# Side-chain swaps in an antibody against a small secreted protein from Hypocreales

On its target, a small secreted protein from Hypocreales, this antibody Fv covers a patch of β-strands and adjoining loops, where aromatic rings lie among glycines and small polar side chains. Nothing here is measured: all structures and binding outcomes are computed predictions.

Target: MQFSKILFALAATASAAPLAAREPDWIIQGLSRTCDAQDTSCTWNFSINDQQSEPTGCVYEVHAAGGQPASRSNGGPVTCGPYTVTSGWSGQFGEGAGFTTFAVHDYARNEIGYPAFTDSEVAAGNVPDKAFHVEKTN

Starting antibody: VH: QITLKESGPTLVKPTQTLTLTCTFSGFSLDAAGTLVSWIRQPPGKALEWLASIAFDDLKANNPSLKSRLTVTKDTSKNQVVLTMTNMDPVDTATYYCARSLHLVGIFTGLDVWGQGTLVTVSS VL: DIQMTQSPSSLSTSVGDRVTITCRASQGISNDLAWYQQKPGKAPKLLIYAASRLQSGVASRFSGSGSGTDFTFTISSLQPEDVATYFCQQYTSAPWTFGQGTKLEIK

In silico complex, binder last:
Amino acid sequence: MQFSKILFALAATASAAPLAAREPDWIIQGLSRTCDAQDTSCTWNFSINDQQSEPTGCVYEVHAAGGQPASRSNGGPVTCGPYTVTSGWSGQFGEGAGFTTFAVHDYARNEIGYPAFTDSEVAAGNVPDKAFHVEKTN
Amino acid sequence: QITLKESGPTLVKPTQTLTLTCTFSGFSLDAAGTLVSWIRQPPGKALEWLASIAFDDLKANNPSLKSRLTVTKDTSKNQVVLTMTNMDPVDTATYYCARSLHLVGIFTGLDVWGQGTLVTVSS
Amino acid sequence: DIQMTQSPSSLSTSVGDRVTITCRASQGISNDLAWYQQKPGKAPKLLIYAASRLQSGVASRFSGSGSGTDFTFTISSLQPEDVATYFCQQYTSAPWTFGQGTKLEIK
């Protein structure tokens, strides 16, 4: 929680001018999460496709923290090829409406995007590929 | 510049269904982590959260009103629609739509608001 | 539901004075708290989010602090344009709830 909030602040603003020229979308592909029976560790598995190169694989673990199970805990930072990835879970819509937001940051290109997935779609499996908006960070 | 504007009828009769549209510009609700919320304020009273809608039709309604509320979106038109059934004089209020962001564990609050629309429920 | 209780309900003070408003949550909300300013006939304006983070474009005389259940909003030096009603709001869990407001006036 504390570590993830610091990272989220550092990755912070999706505040590029709203009508600025758009960067090409990136795509999260093949997203899945597998948790152990006690929900003490979950593994995220997906690929990041910038639509200009071969998709980059990303696999990382999230551990239970702050009295929350792993499936409700923040994760990262992790390096996946050119990307630094963090994740944050939210229950602010109430029980049954949880979701996870990712920050996918390519520091070399100064580009970032924030794909997000609901607990329901992750639990259902076979998560469809999801395009997401990319902004410049500088 | 980010803007939101509420539109719909300003006078409804008891038992009628209210439909309000929030039309916004300067952001897309398809952008992950973006939310639009409906808030109301009866004259001289506190603000009350009604509903929120976000990416992938993720949504929540205030439980005290949940059977009366439907929130939907049309991202191609940059619109969010609130439908509220069985209106009553106690539902007279200014209705606002507002945007917020959830950026990986940090919610920005309701950082941009529409100007609001007063809806009066009277026979 | 999480109830938000503000204190005081109204406050009258002088330009240049330090203003302090408190907000208490009925259960822990971590730092998931925002402060809004509302002038008559206008929509609320976000001032502070995450208990202590100043919104972009908001004057530095506004600040917030606290976590858990007890939160404080401060205006370091009251200006004439700060006459308004101030609200806290929790967003840790639905239903999101607002304080009753604190009406601030200048004497």

Antibody residues carry H: or L: for the heavy or light chain, and target residues have no prefix. Numbering is sequential along each chain. Each mutant is compared with the parent sequence, meaning the best design so far.

## 1. H:G105L

Computed against the parent sequence, H:G105L is flat for binding. The CDR-H3 glycine only grazes G88, whereas leucine rests against N74. Elsewhere, H:F55 loses contact with F117. The new packing brings no net benefit, and the swap is dropped.

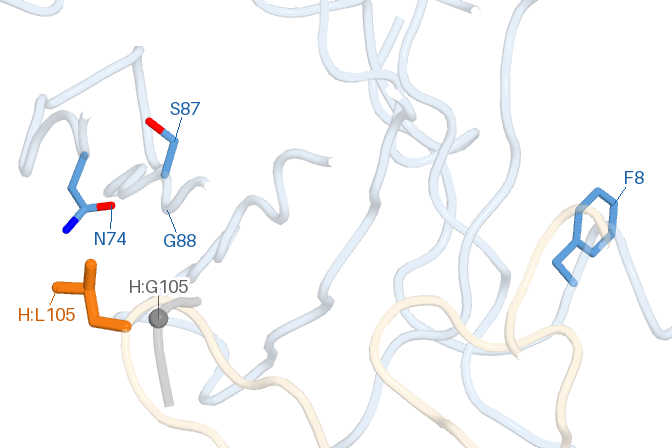
H:G105L near N74, S87 and G88, with the old side chain gray, the new one orange and target residues blue. These views use one predicted model apiece and draw its polar contacts as dashes; some don't hold up in repeat predictions, and the text doesn't count them.

## 2. H:F55Y + H:L103Y

For H:F55Y + H:L103Y, predicted binding is far weaker than that of the parent sequence. Originally, H:F55 in CDR-H2 nestles among F99, A116, F117 and T118, while H:L103 in CDR-H3 meets Y114. The mutant cannot be placed reliably on the target. A buried hydroxyl or a bulkier ring could be responsible, but neither swap is isolated, and neither is kept.

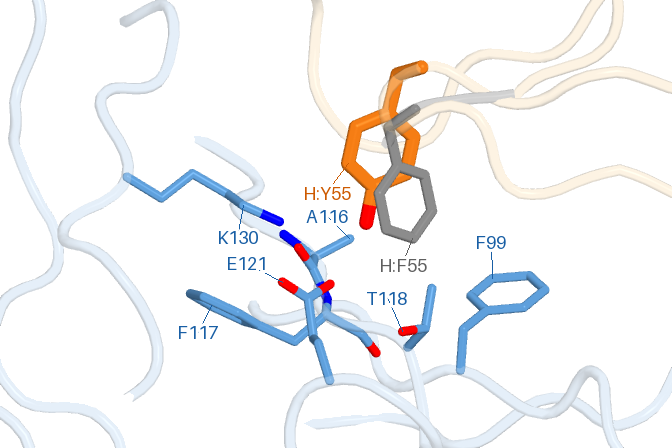
H:F55Y, laid onto the parent's pose, near F99, A116, F117 and T118.

## 3. L:R53K

The modelled effect of L:R53K on binding is neutral. Neither basic side chain makes a lasting target contact from this CDR-L2 position, and arginine stays.

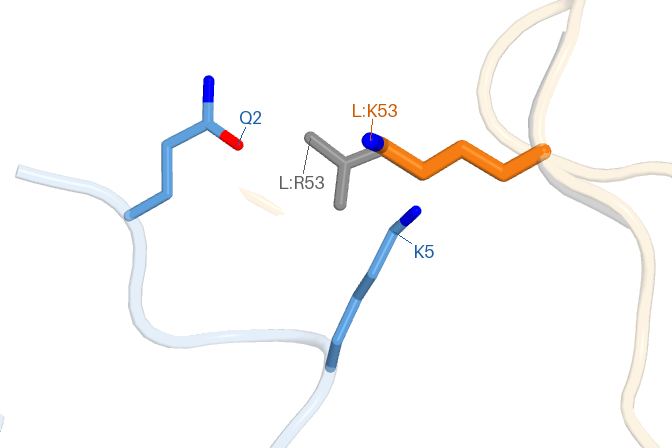
L:R53K with Q2 and K5, the old binder laid onto the new pose.

## 4. H:V104G

Set against the parent sequence, H:V104G is predicted to bind far better. The CDR-H3 valine presses on strand residues T86, S87, T101, F102 and A103. Glycine only brushes these, along with G88 and Y114. Extensive contact is not always favorable: valine may crowd the surface, while flexible glycine may let the loop settle. This mutant becomes the parent sequence.

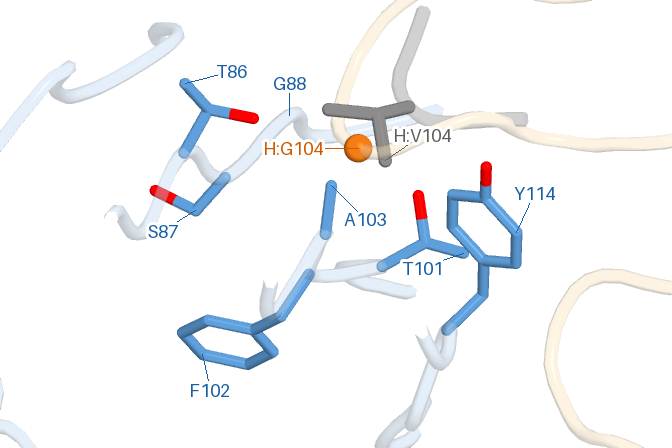
H:V104G beside T86, S87, T101, F102 and A103.

## 5. H:L58R

Introducing H:L58R sharply lowers predicted affinity. The CDR-H2 leucine lies in a largely nonpolar patch formed by F93, A97, F99 and T118. Arginine yields no dependable bound arrangement, plausibly because its long, charged side chain is costly to bury there. Leucine stays.

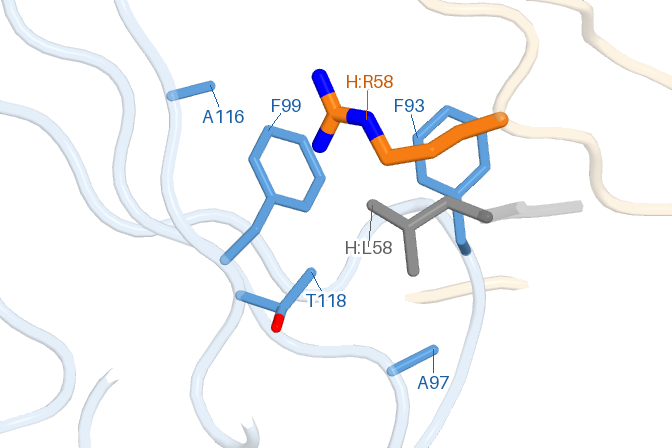
H:L58R near F93, A97, F99 and T118.

## 6. H:G104L + H:G105K

The H:G104L + H:G105K mutant shows far poorer computed binding. Both glycines skim the strands around G88 and T101, and the mutant's placement is uncertain. Renewed crowding at H:104 would agree with mutant 4, although the lysine may also contribute. Both swaps are dropped.

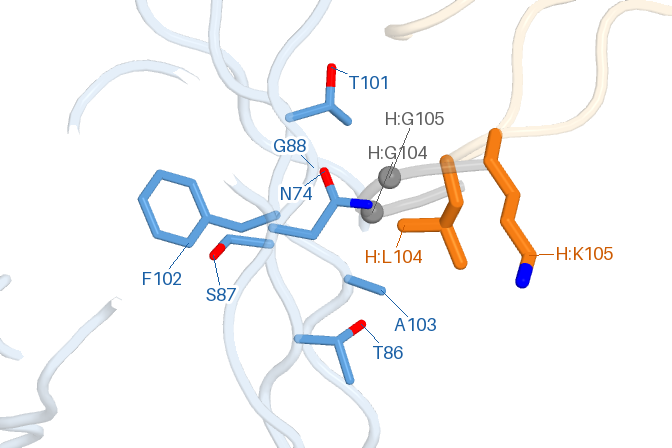
H:G104L + H:G105K near N74, T86, G88 and T101.

## 7. H:K59R + L:W96Y

Computed against the parent sequence, H:K59R + L:W96Y is negative for binding. Either residue at H:59 in CDR-H2 merely grazes F93. In CDR-L3, tyrosine keeps tryptophan's hydrogen bond to the Q92 backbone but loses its packing against Q92 and F93.

The backbone hydrogen bond from L:A94 to Q92 also disappears, as do the contacts of H:F55 and H:L58 with T118, while H:H102 gains a backbone hydrogen bond to T101. The smaller ring is a plausible cause, but the swaps are not tested separately. Neither is kept.

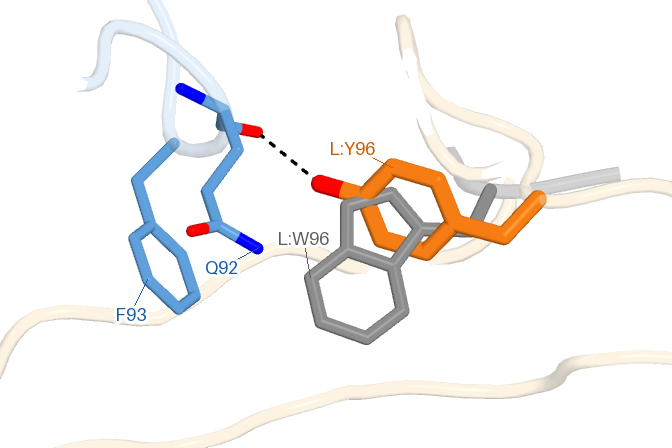
L:W96Y beside Q92 and F93.

## 8. H:H102S

With H:H102S, expected binding is far weaker than that of the parent sequence. The CDR-H3 histidine hydrogen-bonds to Q92 and lies against F99 and T101. Serine retains the F99 contact but bonds to T101 instead, and is probably too short to span this site. Histidine stays.

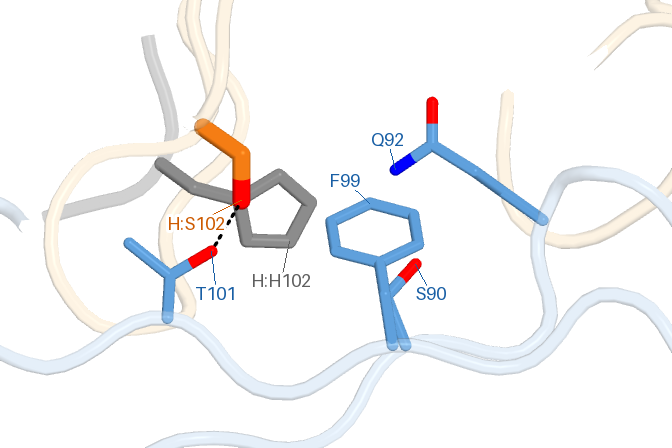
H:H102S among S90, Q92, F99 and T101.

## 9. H:H102N

The predicted effect of H:H102N on binding is neutral. Asparagine reproduces both the Q92 hydrogen bond and the packing against F99 and T101. Taken with serine, this suggests that polar reach matters more than the ring itself. The parent sequence is unchanged.

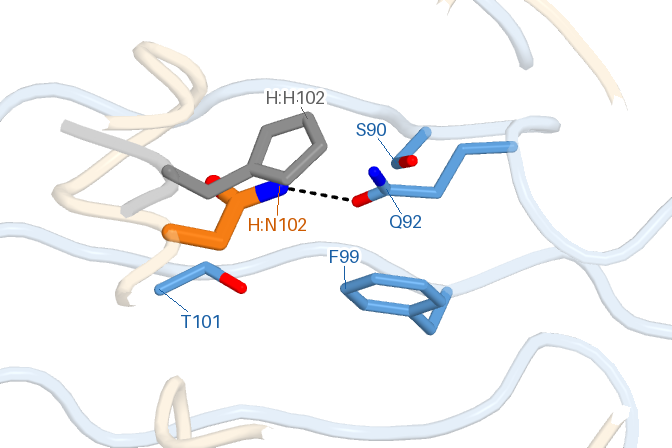
H:H102N among S90, Q92, F99 and T101.

## 10. H:L58M

Compared with the parent sequence, H:L58M is predicted to bind worse. Methionine keeps leucine's contacts with F93, F99 and T118 but loses A97, and H:F55 parts from T118. Both side chains are nonpolar, so leucine's branched shape seems to matter. The swap is dropped.

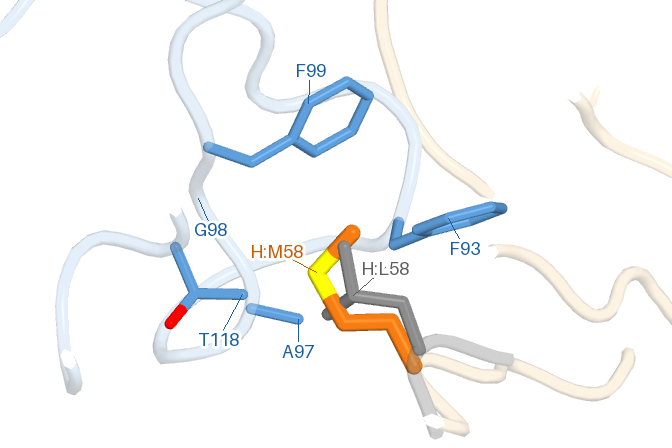
H:L58M near F93, A97, F99 and T118.

## 11. H:L35A

Introducing H:L35A greatly raises predicted affinity. The CDR-H1 leucine bears against F93, which alanine touches only lightly, and H:F55 loses its T118 contact. These losses do not explain the gain, though a smaller side chain may give the F93 ring room among its other partners. This mutant becomes the parent sequence.

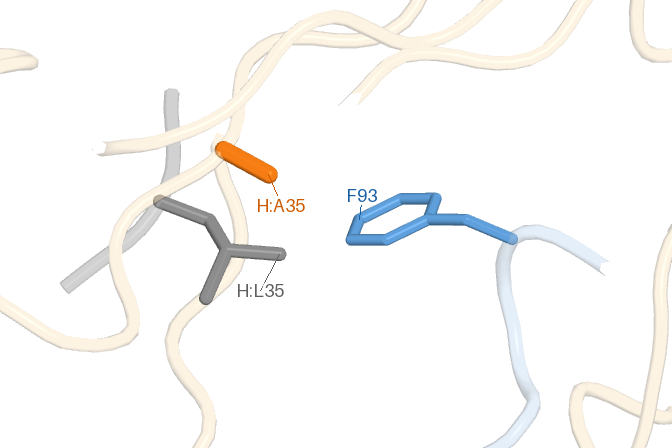
H:L35A beside F93.

## 12. H:G105L + H:F107V

The H:G105L + H:F107V mutant shows better modelled binding. In CDR-H3, leucine trades glycine's backbone hydrogen bond to T101 for packing against N74 and T86, while valine gives up most of phenylalanine's contact with Q92. H:D56 leaves T118 and gains a salt bridge to K130, and H:H102 gains contact with G88 and a backbone hydrogen bond to T101.

H:G105L alone is neutral in mutant 1, but that parent differs, so neither swap can take sole credit. Both are carried forward.

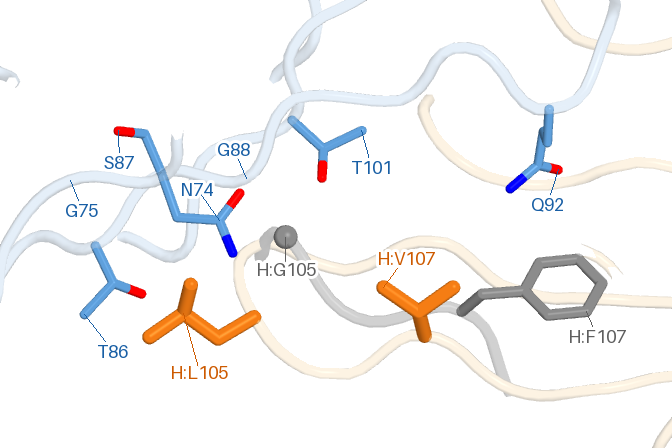
H:G105L + H:F107V near N74, T86, Q92 and T101.

## 13. L:S93R

Computed against the parent sequence, L:S93R is flat for binding. Serine and arginine alike only skim G91 and Q92 from CDR-L3, so the added charge appears to find no partner. Serine stays.

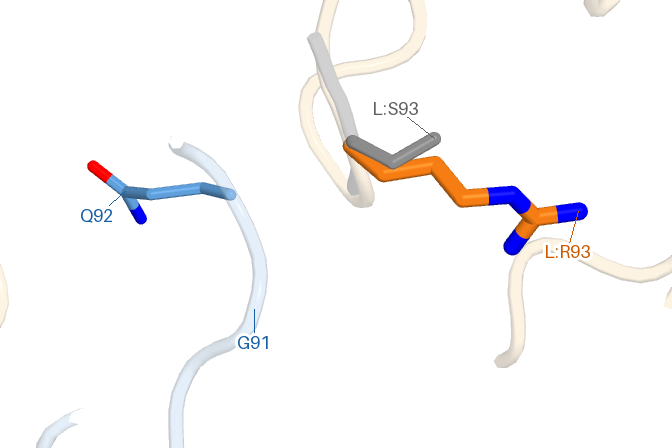
L:S93R beside G91 and Q92.

## 14. L:T92Q

For L:T92Q, predicted binding is on par with that of the parent sequence. The longer glutamine makes the same glancing contact with G91 and Q92 as the CDR-L3 threonine, which is retained.

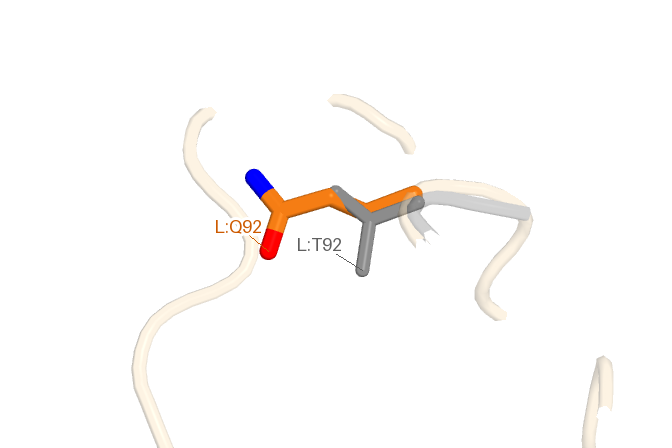
L:T92Q, with no target residue close enough to be drawn.

## What the target wants from a binder

The best design overall carries H:L35A + H:V104G + H:G105L + H:F107V. It has a confidently modelled interface and is predicted to bind far better than the start.

Final antibody: VH: QITLKESGPTLVKPTQTLTLTCTFSGFSLDAAGTAVSWIRQPPGKALEWLASIAFDDLKANNPSLKSRLTVTKDTSKNQVVLTMTNMDPVDTATYYCARSLHLGLIVTGLDVWGQGTLVTVSS VL: DIQMTQSPSSLSTSVGDRVTITCRASQGISNDLAWYQQKPGKAPKLLIYAASRLQSGVASRFSGSGSGTDFTFTISSLQPEDVATYFCQQYTSAPWTFGQGTKLEIK

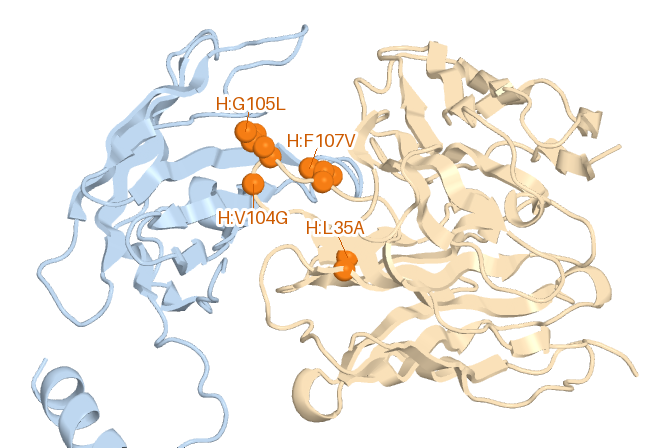
The final complex, with the target pale blue, the binder pale orange and side chains that differ from the start as orange spheres.

The predictions favor a roomy, largely nonpolar cradle for F93, lined by small H:A35, H:S52, H:A54 and H:A60 alongside branched H:L58 and aromatic L:W96. L:W96 and L:A94 also hydrogen-bond to the Q92 backbone. Nearby, H:F55 covers F99 and A116, H:L103 meets Y114, and acidic H:D56 pairs with K130.

Over the strands, they favor histidine or asparagine at H:102 and glycine at H:104, whose backbone bonds to T101 in the final design. Leucine at H:105 is favored together with valine at H:107. The swaps tried at L:53, L:92 and L:93 make little difference.

The predictions argue against bulk at H:35 or H:104, serine at H:102, and arginine or methionine at H:58. Tyrosines at H:55, H:103 and L:96 also warrant caution, although each appears only in a double mutant.